Biochemist: The target is bacterial DNA helicase IV, possibly just one domain of it: MKTLVKVLACDLDTTYRFNSRIGEVANRFIQQNPGQLKKPLNSLTNGDKKAVTLLDESHLDALLDKLSGYAKPEERILILARYHHMRPASLEKAATRWPKLQIDFMTIHASKGQQADYVIIVGLQEGSDGFPAAARESIMEEALLPPVEDFPDAEERRLMYVALTRARHRVWALFNKENPSPFVEILKNLDVPVARKP

The starting design is a 79-residue minibinder: MKKTLKELVAIFAELANRAKDKPELQQLVNDAEAYGRDAEHYLKNKKVGDFSKAQREFMLEQAKTEMSGFLQELEEKLS

Predicted complex (target, then binder):
């Protein structure tokens, strides 16, 4: 017989924390070889296809405008980036422009163990400050005693999994259309839609 | 008073290990890790965004300062 504590923990596990579409996209993202998808995600989903959406980064402010009318006052919006310097400049005036929204910014590493109702991932671009970051020896990785890696960018792919799974309801993955991250093509191959506007 | 990133990472590894089974401390560990990774990024890359060399060096020292602050708080709570 399960204790009440174990029953509550089962009710709060990752299945109940995620929109089922988000969980499926995240699991497929981490488990697939890049560019080698065996079946479309939409054949396996029980949720709204727009639960994970690709959007050009130029639409961030319009997305937040839309969320001001959509999100409940108690709902948390978490904006995630690979590095602190990727914090969107428009957030400097967020309290004035979007006073009804609860918007937080943090890096994906800092977001471990956090949850939000909506997640906006920014900085999906190539380059030295891109996501994924280039593979290299890391004293931080050595300090954390990481497991043996099977694929290129394995740590960066785990970070994408972390970012996707912070959201209860919806994720927007904002990319630079002039210099898109390789992760954008992977998400497209998982049938994540590309929106032209929020 | 200024520590190198290598010295801060050694302190981080020790404190993170001591905090391993303490869920209430994990946000401090995550914050220290994030700034440590930022600092390492600035240290290893000659180009970050549109930053000049002086801006990159300033950002490295800022990231080290933030990391050190979270490590000090973590150490205090582990004492």
């Amino acid at each position: 017989m399960k204790t009440l504590v174990k029953v509550l923990a089962c009710d709060l596990d990752t299945t109940y924390r995620f929109n089922s579409r988000i969980g499926e996209v995240a699991n497929r993202f981490i488990q697939q070889n890049p560019g080698q998808l065996k079946k479309p995600l939409n054949s396996l989903t029980n949720g709204d296809k727009k639960a994970v959406t690709l959007l050009d980064e130029s639409h961030l402010d319009a997305l937040l405008d839309k969320l001001s009318g959509y999100a409940k006052p108690e709902e948390r919006i978490l904006i995630l980036a690979r590095y602190h310097h990727m914090r969107p400049a428009s957030l400097e005036k967020a309290a004035t422009r979007w006073p009804k929204l609860q918007i937080d910014f943090m890096t994906i590493h800092a977001s471990k163990g956090q949850q939000a109702d909506y997640v906006i991932i920014v900085g999906l671009q190539e380059g030295s400050d891109g996501f994924p970051a280039a593979a290299r020896e890391s004293i931080m990785e050595e300090a954390l005693l990481p497991p043996v890696e099977d694929f290129p960018d394995a740590e960066e792919r785990r970070l994408m999994y972390v970012a996707l799974t912070r959201a209860r309801h919806r994720v927007w993955a904002l990319f630079n259309k002039e210099n898109p991250s390789p992760f954008v093509e992977i998400l497209k191959n998982l049938d994540v839609p590309v929106a032209r506007k929020p | 008073m200024k520590k190198t990133l290598k010295e801060l990472v050694a302190i981080f590894a020790e404190l993170a290990n001591r905090a391993k089974d303490k869920p209430e401390l994990q946000q401090l560990v995550n914050d220290a890790e994030a700034y440590g990774r930022d600092a390492e990024h600035y240290l290893k890359n000659k180009k970050v965004g549109d930053f000049s060399k002086a801006q990159r060096e300033f950002m490295l020292e800022q990231a080290k300062t933030e990391m050190s602050g979270f490590l000090q708080e973590l150490e205090e709570k582990l004492s």

Where does it sit?

Structural biologist: Across a site that includes the target's hydrophobic Ile139, Met140, Ala143 and Leu144, the rings of Tyr83, His84, His85 and His109, and several polar loop residues. All structures and outcomes here are computed, not measured.

Biochemist: The first round is Glu40Leu, in binder helix 2. The glutamate rests against target Ser138 and hydrogen-bonds to it and to the Ile139 backbone. Would the complex be more or less stable?

Structural biologist: Far less stable, by prediction. No reliable pose emerges. Leucine cannot make those hydrogen bonds, but that need not be the cause.

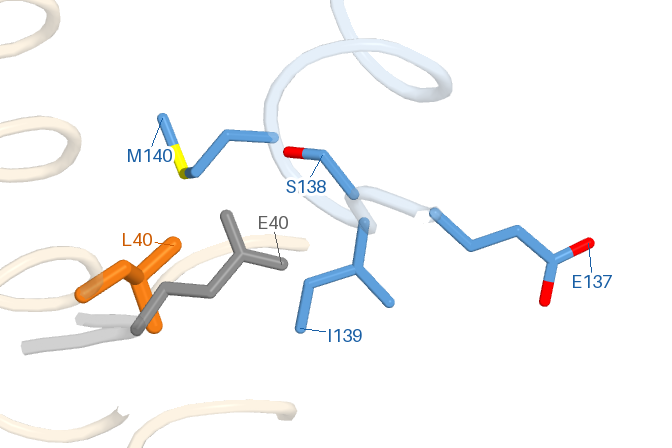
Glu40Leu overlaid on the earlier pose, with the old side chain gray, the new one orange, and target residues including Ser138 and Ile139 blue. Each close-up shows one of several predicted models, with close polar atoms joined by dashes; only those that persist from model to model count as bonds in the text.

Biochemist: Binder Ala13, in helix 1, touches target Ala143. Does Ala13Tyr show enhanced affinity over the parent, the best design so far?

Structural biologist: No, predicted affinity is greatly diminished. The binder cannot be placed with confidence; perhaps the ring is too bulky for a spot that fits a methyl group.

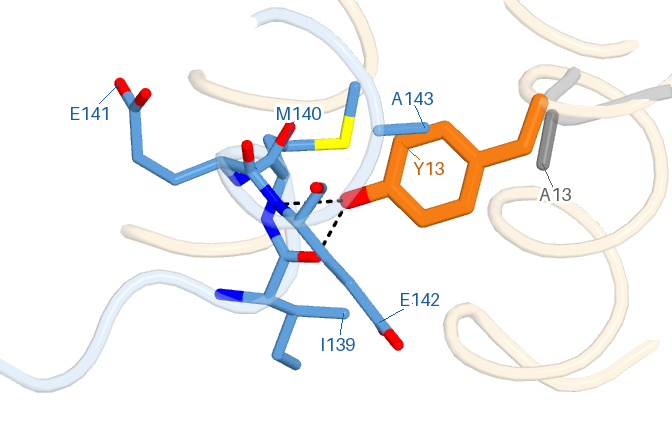
Ala13Tyr with target residues Ile139 through Ala143.

Biochemist: Binder Asp38, in helix 2, lies against target His84, hydrogen-bonding to its side chain and backbone. Does Asp38Glu strengthen binding?

Structural biologist: No, modelled binding gets much weaker. Glutamate keeps those contacts and adds target Tyr83, while binder Leu5 loses target Ile139. The contacts don't explain so large a drop.

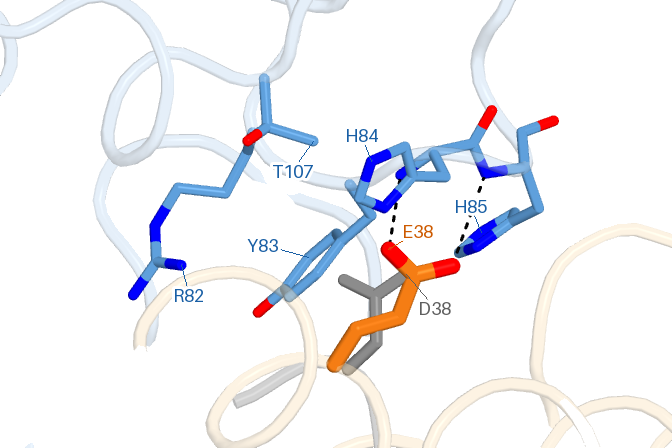
Asp38Glu with target Tyr83, His84 and His85.

Biochemist: Glu40Gln puts an amide where the binder's acid bonds to target Ser138 and Ile139. Would that make the complex more or less stable?

Structural biologist: Much less stable in the prediction, with no dependable pose. Glutamine is nearly the same shape, so the change in charge or hydrogen bonding may be responsible.

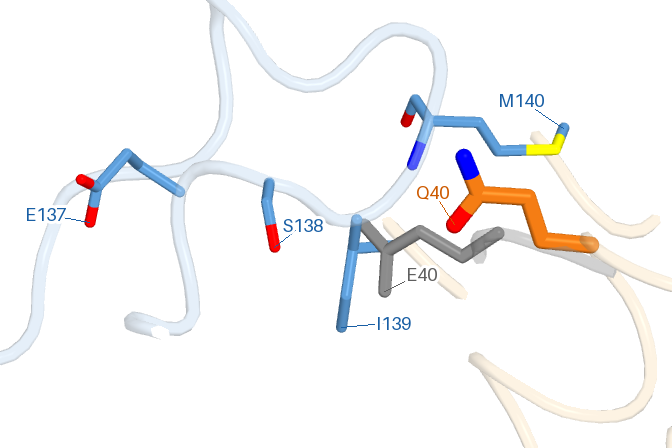
Glu40Gln with target Glu137 through Met140.

Biochemist: Binder Arg37, in helix 2, touches target His109 and Met140, hydrogen-bonds to His109 and forms a salt bridge with Glu141, but lies near the target's Arg82. Does Arg37His enhance affinity?

Structural biologist: Yes, predicted affinity is enhanced, and this becomes the parent. Histidine keeps the His109 and Met140 contacts. Elsewhere, binder Met67 gains target Met140, and binder Tyr42 loses its hydrogen bond to target His85. Removing a positive charge beside Arg82 plausibly outweighs losing the salt bridge.

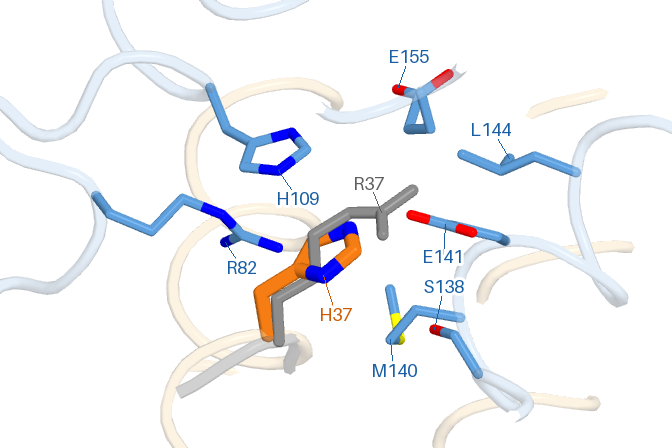
Arg37His with target Arg82, His109, Met140 and Glu141.

Biochemist: Binder His41, a turn further along, leans on target Tyr83 and hydrogen-bonds to Asp129. Does His41Tyr strengthen binding?

Structural biologist: No, computed binding gets far weaker. Tyrosine touches target Tyr83, His85 and Asp129 without that bond, and the binder's loop residues Lys47, Val48 and Gly49 lose their contacts. The larger ring probably pushes the loop away.

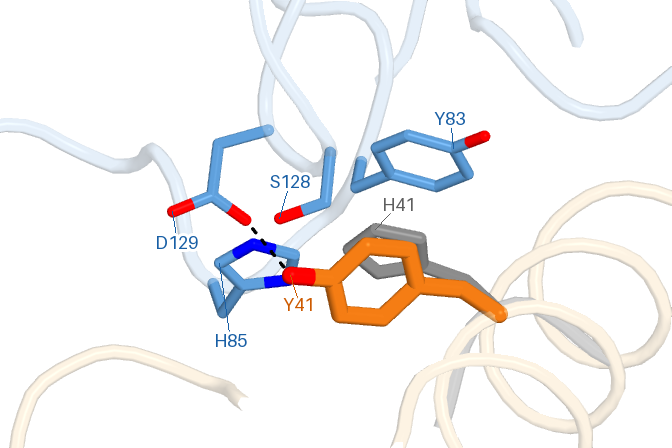
His41Tyr with target Tyr83, His85, Ser128 and Asp129.

Biochemist: Binder Tyr35, in helix 2, rests on target His84. With Tyr35Leu, would the complex be more or less stable?

Structural biologist: About equally stable, as modelled, so the parent stays. Leucine still reaches His84, suggesting that an aliphatic side chain can supply this packing.

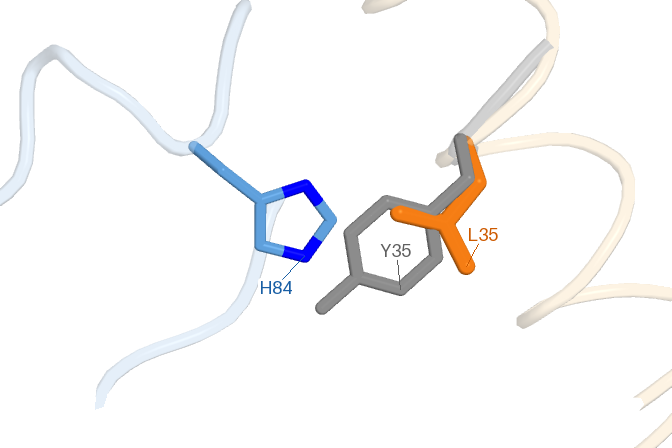
Tyr35Leu with target His84.

Biochemist: Binder Phe12, in helix 1, sits against target Met140 and Leu144. Does the Phe12Val variant show enhanced affinity?

Structural biologist: No, predicted affinity is sharply diminished, and the pose becomes uncertain. Valine is probably too short to cover that hydrophobic patch.

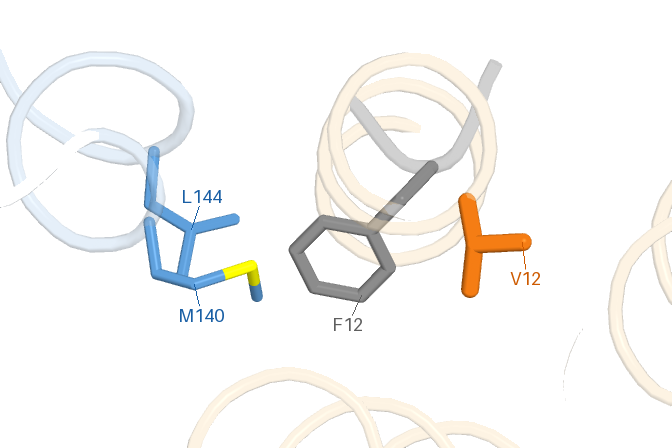
Phe12Val overlaid on the earlier pose, with target Met140 and Leu144.

Biochemist: Does Phe12Tyr, facing those same two target residues, strengthen binding?

Structural biologist: No, predicted binding stays about the same, and phenylalanine remains. Tyrosine keeps both contacts, so the ring seems to do the work while the hydroxyl is tolerated.

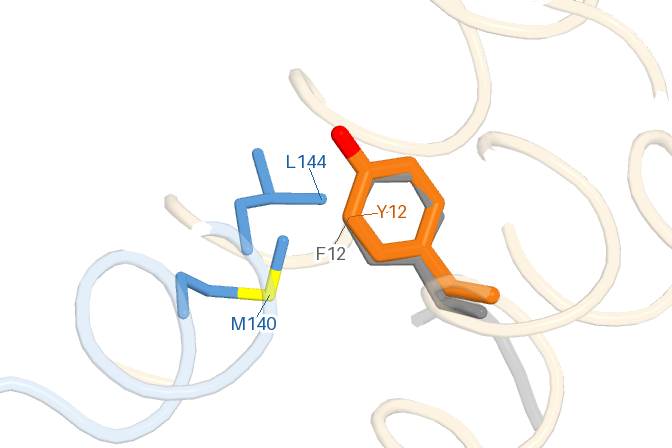
Phe12Tyr with target Met140 and Leu144.

Biochemist: Binder Glu40 now both touches and hydrogen-bonds to target Ser138 and Ile139. Would Glu40Ile leave the complex more or less stable?

Structural biologist: About equally stable by computation, and the swap isn't kept. Isoleucine loses the bonds but still touches Ile139, so hydrophobic packing may compensate. The contacts don't explain why leucine fares so differently, though its branching and its parent both differ.

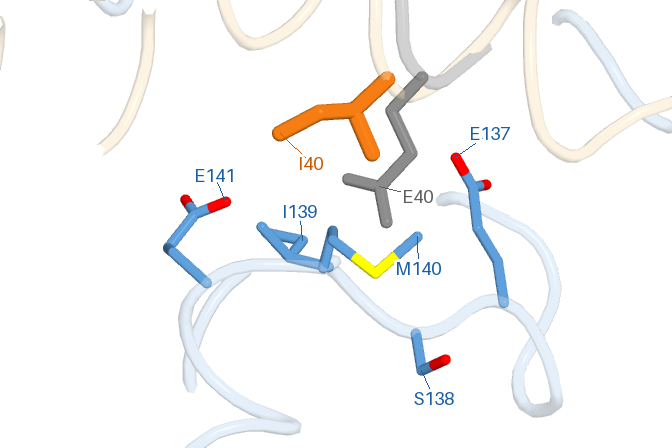
Glu40Ile with target Glu137 through Glu141.

Biochemist: Gly49, in the binder loop after helix 2, hydrogen-bonds through its backbone to target Asp129. Does Gly49Ala enhance affinity over the parent?

Structural biologist: Yes, expected affinity is enhanced, and the swap joins His37 in the parent. The backbone bond persists, binder Tyr35 and Tyr42 regain hydrogen bonds to target His84 and His85 respectively, and binder Asp38 meets target Tyr83. Alanine restricts backbone motion, which may steady the loop in its bound shape.

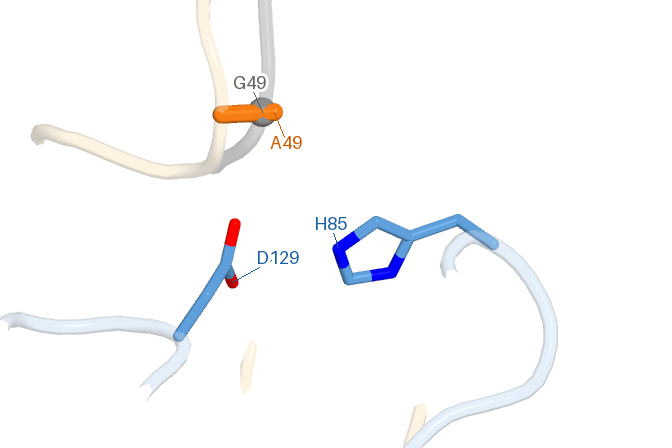
Gly49Ala with target His85 and Asp129.

Biochemist: In this parent, binder His41 lies on target Tyr83 and hydrogen-bonds to both Tyr83 and Asp129. Does His41Arg strengthen binding?

Structural biologist: No, it is predicted to get much weaker. Arginine touches target Tyr83 and Ser128 and bonds to the Ser128 backbone, but both original bonds go, and binder Phe51 leaves target His85. Compact histidine seems to bridge this spot better.

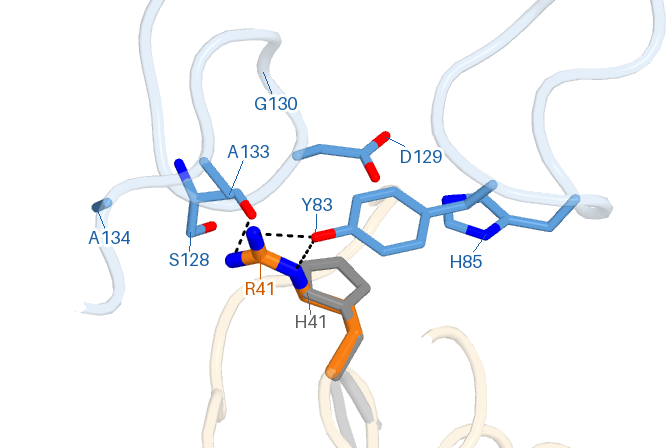
His41Arg with target Tyr83, His85, Ser128 and Asp129.

Biochemist: Glu40Asp shortens the binder acid that bonds to target Ser138 and the Ile139 backbone. Is the complex more or less stable?

Structural biologist: About equally stable in the model, so glutamate stays. Aspartate makes the same bonds, which probably accounts for the tolerance, although helix 1 of the binder loses some packing.

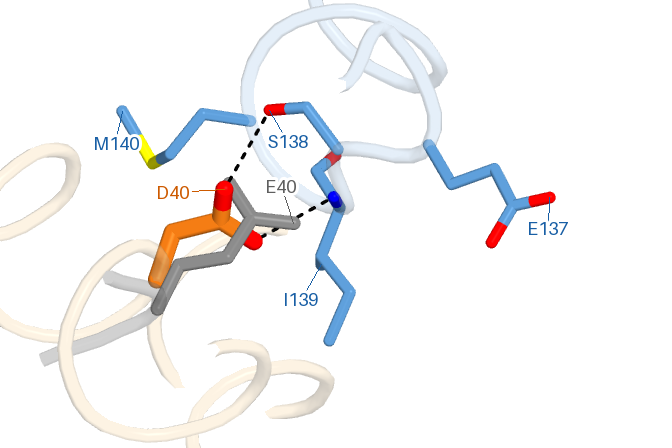
Glu40Asp with target Glu137 through Met140.

Biochemist: Glu40Phe trades that same hydrogen-bonding acid for a ring. Is affinity enhanced?

Structural biologist: No, computed affinity is greatly diminished. The binder shifts, phenylalanine finds no lasting contact, and binder Phe12 and Ala13 lose target Leu144 and Ala143 respectively. The ring probably doesn't fit the original arrangement.

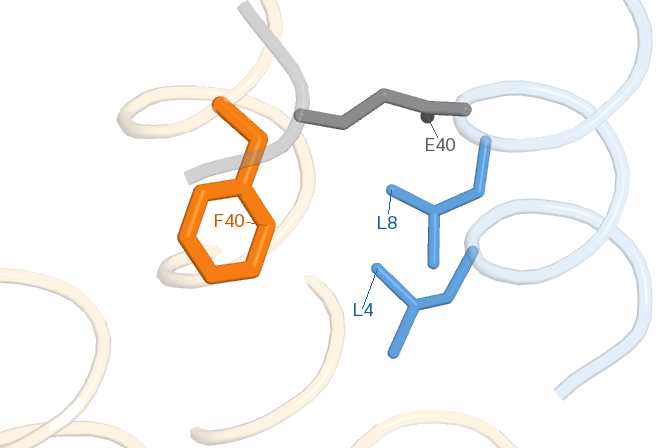
Glu40Phe with the old binder overlaid on the new pose, showing target Leu4 and Leu8.

Biochemist: Binder Tyr35 now hydrogen-bonds to target His84 as well as resting on it. Does Tyr35Thr strengthen binding?

Structural biologist: No, modelled binding gets far weaker. Threonine has no consistent contact with the target, and binder Asp38 loses target Tyr83. Given that an earlier parent tolerates leucine, reach seems more important than a hydroxyl.

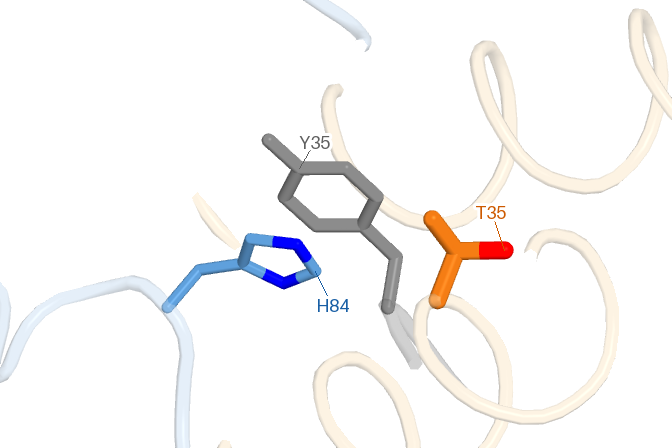
Tyr35Thr with target His84.

Biochemist: Phe51, in the binder loop, lies against target His85. Would Phe51Ile make the complex more or less stable?

Structural biologist: Far less stable, by prediction. Isoleucine doesn't hold on to the target, and binder Glu33 loses its hydrogen bond to target His109. A flat ring likely meets His85 better than a shorter, branched side chain.

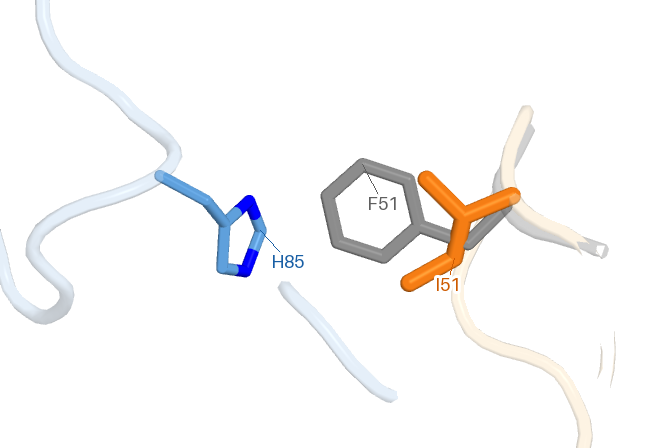
Phe51Ile with target His85.

Biochemist: Binder Leu5, in helix 1, touches target Ile139. Does Leu5Ile show enhanced affinity?

Structural biologist: No, predicted affinity is comparable, and leucine stays. Isoleucine loses steady contact, but binder Lys6 picks up Ile139, perhaps making up the difference.

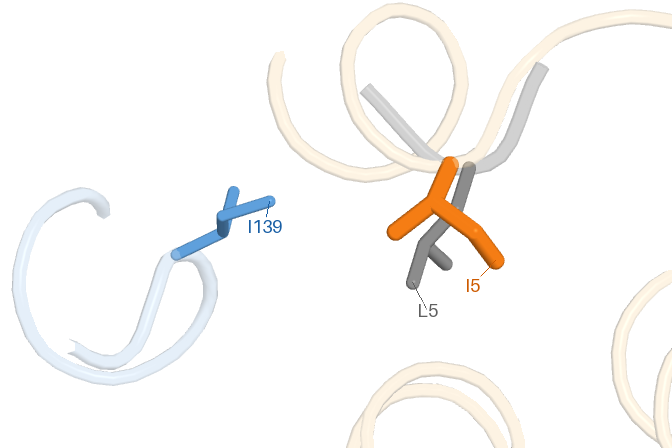
Leu5Ile with target Ile139.

Biochemist: Which design comes out best?

Structural biologist: The one carrying Arg37His and Gly49Ala. It has a confidently modelled interface and is predicted to bind far better than the start: MKKTLKELVAIFAELANRAKDKPELQQLVNDAEAYGHDAEHYLKNKKVADFSKAQREFMLEQAKTEMSGFLQELEEKLS

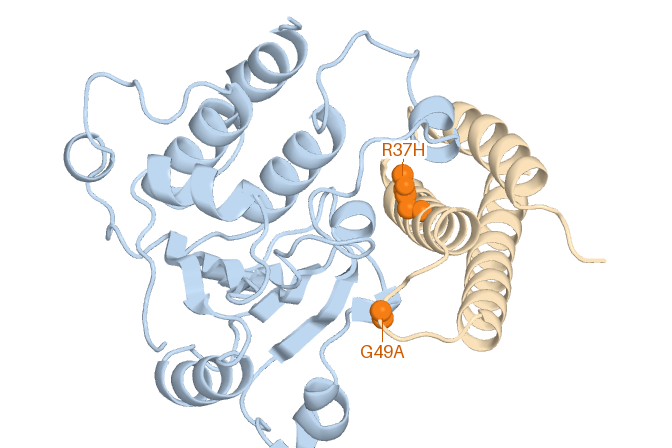
The final complex, with the target pale blue, the binder pale orange, and the Arg37His and Gly49Ala side chains as orange spheres.

Biochemist: So what does this target want from a binder?

Structural biologist: Along binder helix 1, the predictions favor an aromatic ring at 12 over target Met140 and Leu144, and a small residue at 13 against Ala143. Position 5 is more forgiving.

In binder helix 2, they favor histidine over arginine at 37, near target Arg82. Target His84 is best met by aspartate at 38 and a side chain with enough reach at 35, such as tyrosine or leucine. Histidine at 41 bridges target Tyr83 and Asp129. Position 40 accepts either acid beside target Ser138 and Ile139, and also isoleucine, so no simple charge rule holds there. In the binder loop, they favor alanine over glycine at 49, and phenylalanine at 51 against target His85.

They argue against short branched replacements at binder positions 12, 35 and 51, larger residues at 13, 38 and 41, and leucine, glutamine or phenylalanine at 40.